Mutating a minibinder against the antitoxin HigA

A tyrosine ring stood out from one helix of the bacterial antitoxin HigA, in a site that also held an acidic N-terminus and several arginines. The starting binder was a helical protein of 93 residues.

Target sequence: MDDLDKYHEEQMAKDPEYAAAYRALQPEYDIIDALITARAEGNLTQRELAERCGMRQSALARIESGNANPTLKTLKQLAEGMGKELRISFV

Starting binder sequence: SERIRRLRELIEELERLIEEMKRLFEEAEEEEREEEAGPRLEEVMERMREIMAEIVELAEGSEEGFAIVEEFVEKYINKGFGFQYLFMFYRRR

Folding the sequences together gives this model.
Amino acid sequence: MDDLDKYHEEQMAKDPEYAAAYRALQPEYDIIDALITARAEGNLTQRELAERCGMRQSALARIESGNANPTLKTLKQLAEGMGKELRISFV
Amino acid sequence: SERIRRLRELIEELERLIEEMKRLFEEAEEEEREEEAGPRLEEVMERMREIMAEIVELAEGSEEGFAIVEEFVEKYINKGFGFQYLFMFYRRR
């Protein structure tokens, strides 16, 4: 864990291509991580959350595995199903 | 070494689970198979997360271990970010 953090920080500082690609991918992975975390905090299975949202369990699984990009509408539905507030910022 | 052998074994298991996940997604395209495929999909994804966490732990402090992990991740992610992809999944557990 610490070695990976150090490697990441070094590459961000010294390799512009690494930094650009990481920044391009980061928002997608932040969304997936936040989704999985929020669902787990609510003690919801993929099936239970998908049912609340009126979506197929496989569709949620595709999002959580990085095999589909959710639309903003889908993110709103997921947040509502988990009883969470969706907040987005540009930094 | 024992550490590297275990790391390679975990990577092989992860590859098998990735193939199973892909097959399960294809099966779930059919409505009559959705309910059967869904629970197995969740189980496979949970096992994959467990394996990735162990891979990161075993690669810690090992230049050879990091190289093995990077090689694996390049197969499944466009190149340049192998360690970081695994890292991003595990930083947030």

Every structure and binding effect here was a model's estimate, presumably sensible but never measured. Each step mutated the reference, the best binder so far, and was compared with it.

Step 1. The pair p.Glu42Asp and p.Met88Ser was computed to be unfavorable. In binder helix 2, Glu42 had formed a salt bridge with target Arg39 and a hydrogen bond to the Gln46 backbone. Met88, in helix 4, had covered target Tyr22 and Tyr29. The variant could not be placed reliably, perhaps because the shorter side chains lacked reach.

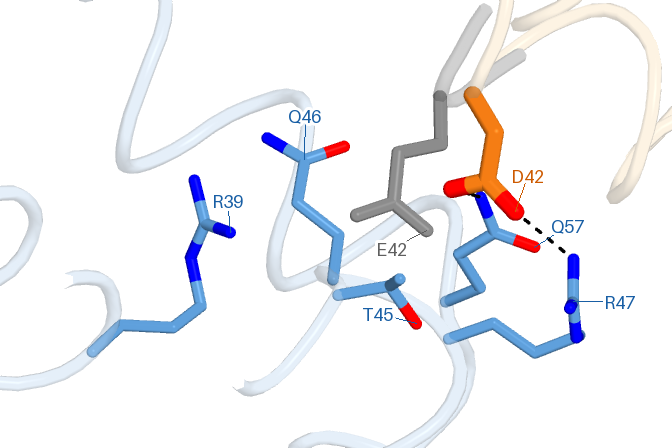
Mutation p.Glu42Asp near target Arg39, Thr45 and Gln46, with the old side chain gray, the new one orange and target residues blue. The close-ups each come from a single predicted structure, whose polar contacts are dashed; the text goes by what most predictions agree on, which may be fewer bonds.

Step 2. The mutation p.Phe83Ile was predicted to be tolerated, with no real gain. Neither side chain at this helix 4 position touched the target consistently, which probably explained the indifference. The reference stayed.

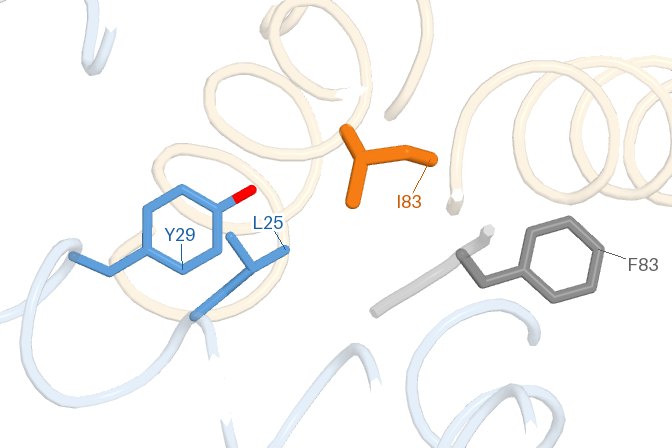
Mutation p.Phe83Ile near target Leu25 and Tyr29, with the old binder overlaid on the new pose.

Step 3. On its own, p.Glu42Pro was predicted to be damaging, and no dependable complex emerged. Proline cannot pair with target Arg39 and tends to disrupt a helix, so lost charge and backbone strain were both plausible causes.

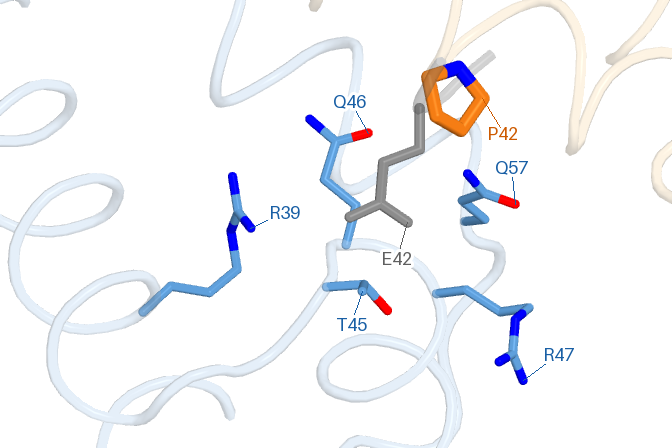
Mutation p.Glu42Pro near target Arg39, Thr45 and Gln46.

Step 4. With p.Phe66Met, the binder was predicted to bind more tightly and became the reference. In helix 3, phenylalanine had touched target Asp3 and Leu4, whereas methionine kept only Asp3. The flexible chain may have let its neighbors settle, since binder Glu74 gained a hydrogen bond to target Tyr7 and binder Met88 reached Leu4.

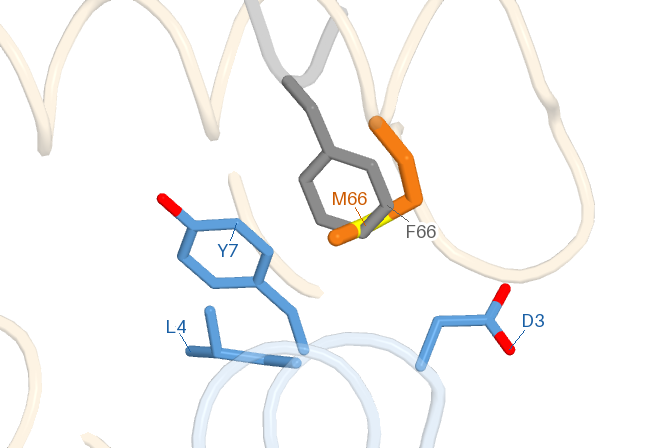
Mutation p.Phe66Met near target Asp3, Leu4 and Tyr7.

Step 5. Together, p.Phe25Arg, p.Glu29Arg and p.Glu60Lys were computed to be highly unfavorable. In binder helix 1, Phe25 had rested on target Ala61, Arg62 and Asn67, and Glu29 had paired with Arg62. Loop residue Glu60 had adjoined target Asp2 and Asp3. No trustworthy pose remained, possibly because the new arginines repelled Arg62.

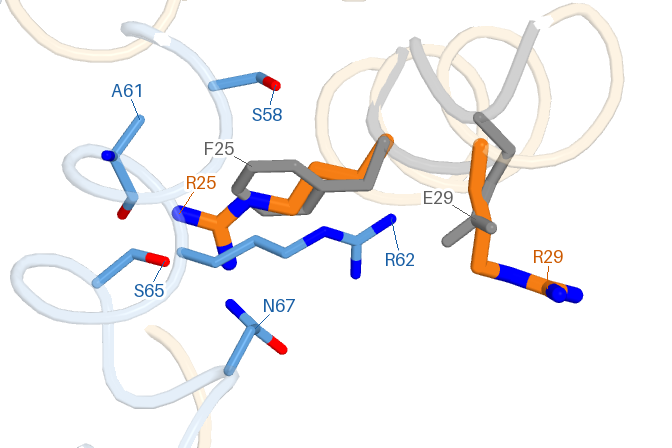
Mutations p.Phe25Arg and p.Glu29Arg near target Ala61, Arg62 and Asn67, with the variant overlaid on the earlier pose.

Step 6. Combining p.Phe25Asn with p.Phe87Trp was computed to be neutral. Asn25 lost target Ala61 but hydrogen-bonded to Arg62, while Trp87 in helix 4 exchanged target Leu4 for His8 and Tyr22. Gains and losses seemed to balance in a shifted pose, and the reference stood.

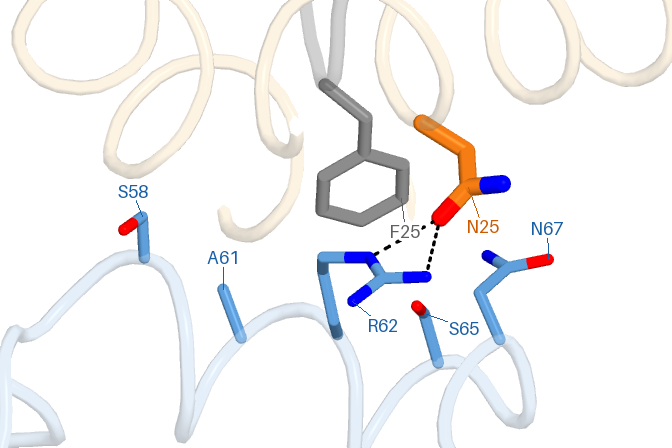
Mutation p.Phe25Asn near target Ala61, Arg62 and Asn67.

Step 7. The variant carrying p.Ala28Ile, p.Met45Ala and p.Phe89Asn was predicted to bind more weakly. Position 28 traded a backbone hydrogen bond to target Arg56 for contact with Ser58, and Asn89 only grazed the target. In helix 2, Met45 had covered target Ala61, Glu64 and Ser65. Alanine reached none of them, a likely but unisolated cost.

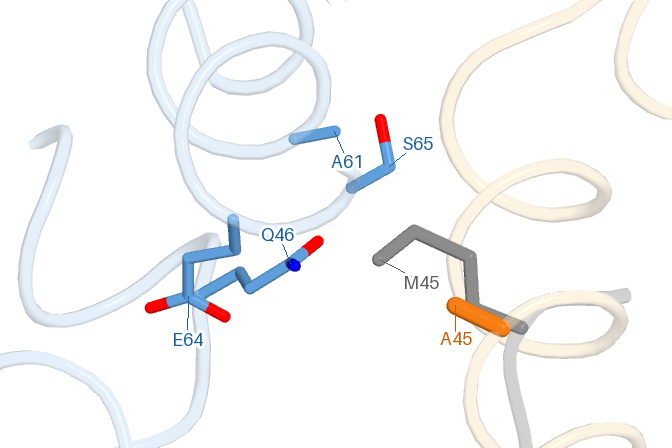
Mutation p.Met45Ala near target Ala61, Glu64 and Ser65.

Step 8. Introducing p.Met21Phe and p.Glu60Arg was predicted to be severely damaging. Binder Met21 had only brushed target Ser65 and Asn67. Arginine might have been expected to suit target Asp2 and Asp3 better than Glu60 did, yet no credible pose formed. The contacts did not explain why.

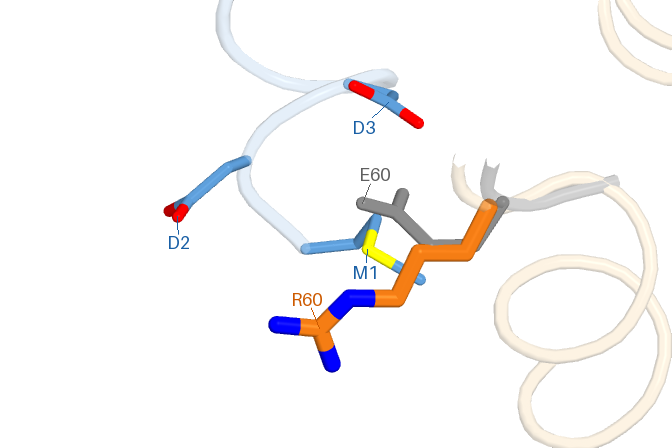
Mutation p.Glu60Arg near target Met1, Asp2 and Asp3.

Step 9. With p.Phe25Tyr and p.Tyr85Asp, the binder was predicted to bind far more weakly, and its placement became unreliable. The first mutation added a hydroxyl near target Arg62. The second replaced a helix 4 ring lying against target Tyr29 with a charge, probably a poor partner for an aromatic surface.

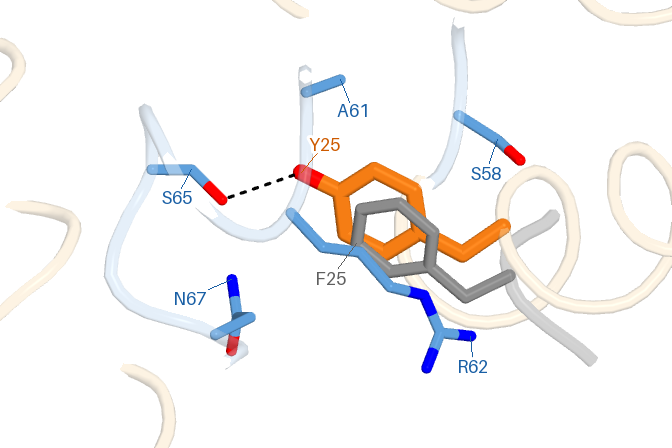
Mutation p.Phe25Tyr near target Ala61, Arg62 and Asn67.

Step 10. The mutations p.Ile77Tyr and p.Met88Lys were predicted to be tolerated, leaving the reference unchanged. Loop residue Tyr77 touched target Tyr18 and Ala21 just as isoleucine had. Lys88 gave up methionine's contacts with target Leu4 and His8, apparently at little net cost.

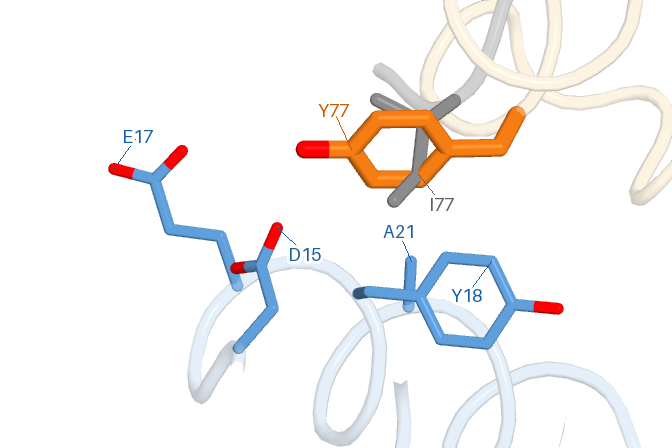
Mutation p.Ile77Tyr near target Tyr18 and Ala21.

Step 11. The set p.Met21Gln, p.Glu54Lys and p.Met66Phe was computed to be unfavorable. Position 21 remained marginal, and position 54 stayed clear of the target. The restored Phe66 touched target Leu4 and Tyr7 as well as Asp3. As step 4 had suggested, broader contact here did not mean a better fit.

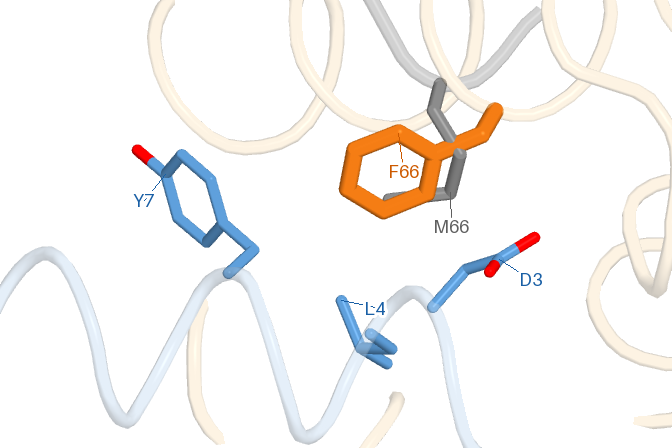
Mutation p.Met66Phe near target Asp3, Leu4 and Tyr7.

Step 12. Weaker binding was predicted for p.Glu60Leu with p.Val69Trp. Leu60 leaned on target Asp3 and Tyr7, while Trp69 lost valine's faint contact with target Leu4. The pose moved, and both binder positions 60 and 61 lost their hydrogen bonds to Asp3, which may have outweighed removing the repulsive charge.

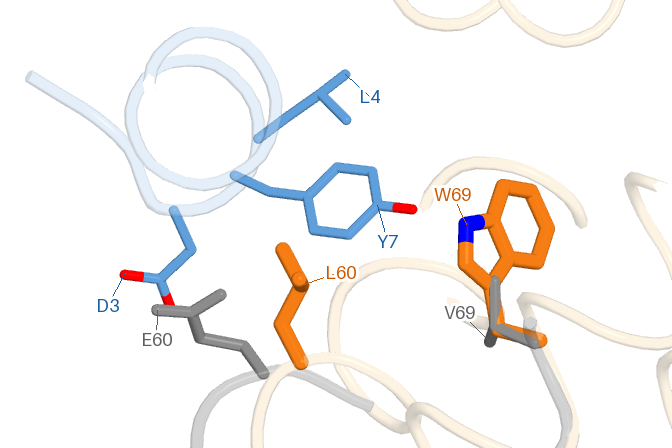
Mutations p.Glu60Leu and p.Val69Trp near target Asp3, Leu4 and Tyr7, with the old binder overlaid on the new pose.

Step 13. The pair p.Glu60Asn and p.Gln84Met was predicted to be advantageous and was carried forward. Asn60 kept the hydrogen bond to the target Asp3 backbone without setting a negative charge beside Asp2 and Asp3. Gln84 had skimmed target Tyr22 and Met84 made no stable contact, so relief of repulsion seemed the likelier explanation.

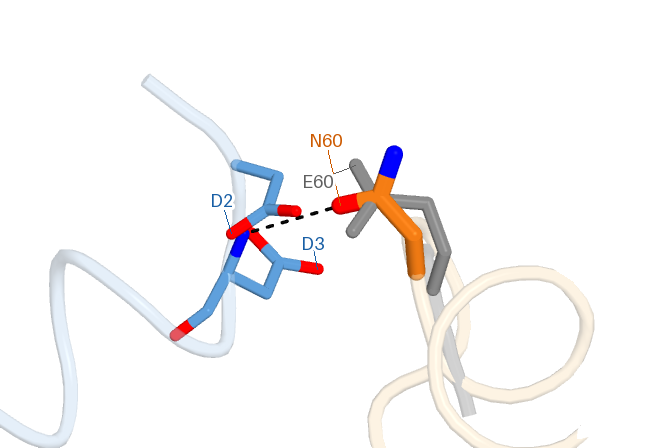
Mutation p.Glu60Asn near target Asp2 and Asp3.

Step 14. In helix 4, p.Phe81Val, p.Gly82Pro and p.Met88Arg were computed to be favorable, giving a new reference. Val81 added target Tyr18 and Tyr22 to phenylalanine's contacts with Ala21 and Leu25. Pro82 nestled against target Leu25 and Tyr29, where glycine had offered little. Arg88 replaced a glancing contact with a salt bridge to target Asp5 and a hydrogen bond to Tyr22. Any of the three could have contributed.

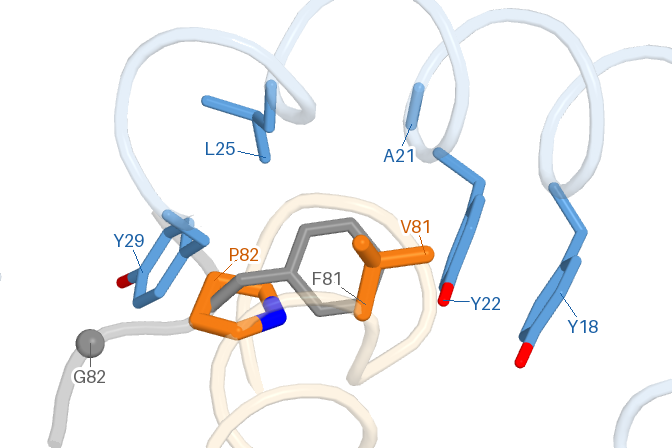
Mutations p.Phe81Val and p.Gly82Pro near target Tyr18, Ala21, Tyr22, Leu25 and Tyr29, with the old binder overlaid on the new pose.

Step 15. A binder with p.Tyr85Ile and p.Phe89Asn was predicted to bind more tightly and became the reference. Ile85 lost tyrosine's hydrogen bonds to the target backbone but stayed against Tyr22, Leu25 and Tyr29. Asn89 released target Ile36 and kept Asp33. Smaller side chains may have seated helix 4 better, and binder Glu42 regained its salt bridge with target Arg39.

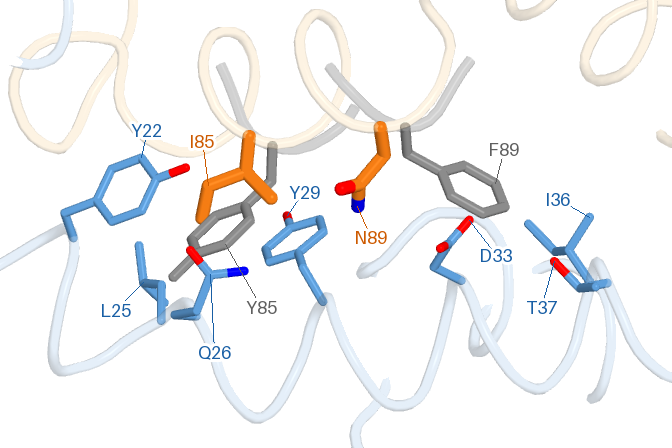
Mutations p.Tyr85Ile and p.Phe89Asn near target Tyr22, Leu25, Tyr29 and Asp33.

Step 16. Together, p.Met45Ile and p.Glu74Phe were predicted to be strongly damaging. The shorter, branched Ile45 retained target Ala61 and Ser65 but missed Glu64. In helix 3, Phe74 lost glutamate's hydrogen bond to target Tyr7 and found no replacement. Either loss could have mattered.

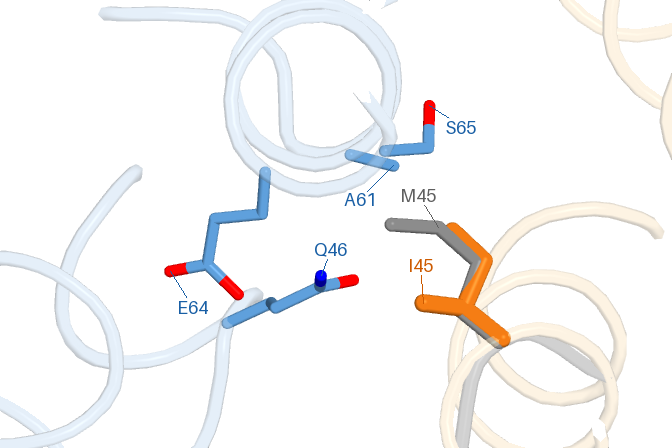
Mutation p.Met45Ile near target Ala61, Glu64 and Ser65.

Step 17. The combination of p.Val81Leu and p.Asn89Tyr was computed to be very unfavorable. Leu81 held only target Leu25, losing Tyr18, Ala21 and Tyr22. Tyr89 added contact with target Tyr29 and a hydrogen bond to Asp30, but the extra bulk may have unseated helix 4.

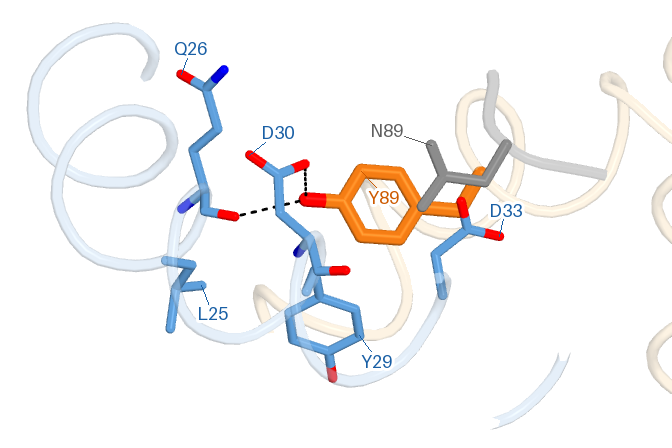
Mutation p.Asn89Tyr near target Tyr29, Asp30 and Asp33.

Step 18. With p.Glu29Asp and p.Glu70Asp, the design was predicted to bind more weakly. Asp29 turned a marginal contact into a salt bridge with target Arg62, and Asp70 in helix 3 added a hydrogen bond to target Tyr7. Binder Glu34 lost a hydrogen bond to target Ser58, but the contacts gave no clear explanation.

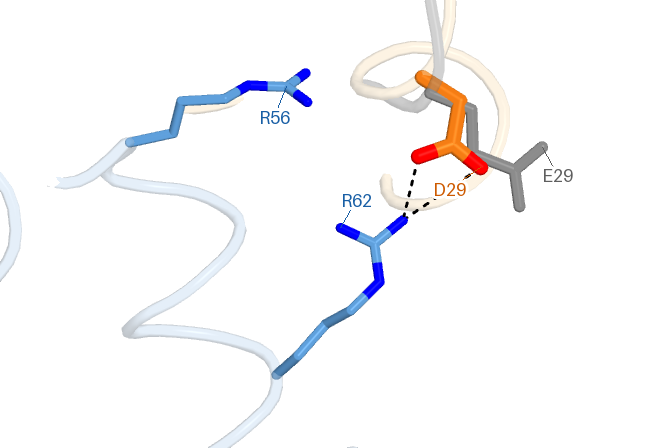
Mutation p.Glu29Asp near target Arg56 and Arg62.

The best design was the reference from step 15, which carried the mutations of steps 4, 13, 14 and 15. It had a confidently modelled interface and was predicted to bind far more tightly than the starting binder.

Final binder sequence: SERIRRLRELIEELERLIEEMKRLFEEAEEEEREEEAGPRLEEVMERMREIMAEIVELANGSEEGMAIVEEFVEKYINKGVPFMILFRNYRRR

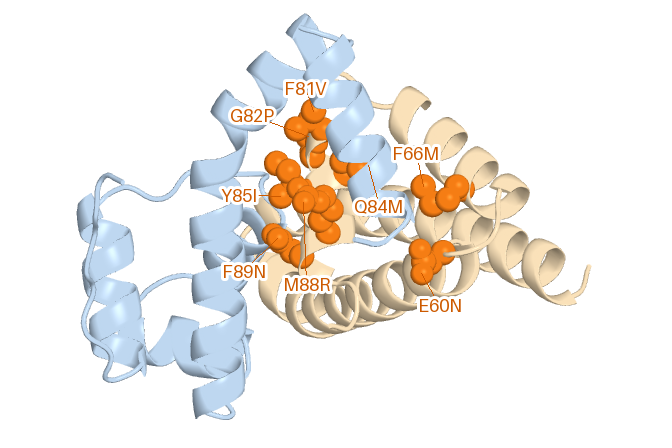
The whole final complex, with the target pale blue, the binder pale orange and side chains that differ from the start as orange spheres.

Although most mutations were tried only in groups, the predictions favored compact nonpolar residues at binder positions 81, 82 and 85, against the target patch of Tyr18, Tyr22, Leu25 and Tyr29. Near the target's acidic N-terminus, they favored neutral, polar Asn60, flexible Met66 and Arg88 paired with Asp5. Binder Glu74 bonded to target Tyr7, and small Asn89 sat beside target Asp33.

Across the rest of the site, the predictions favored keeping the binder's acidic Glu34 and Glu42 opposite target Arg56 and Arg39, and its long, unbranched Met45 over target Ala61, Glu64 and Ser65. They argued against proline at binder position 42 and phenylalanine at 66. Less certainly, they disfavored shortening residues 42 or 45, positive charge facing target Arg62, basic or greasy residues at 60, aspartate at 85, and added bulk at 81 and 89.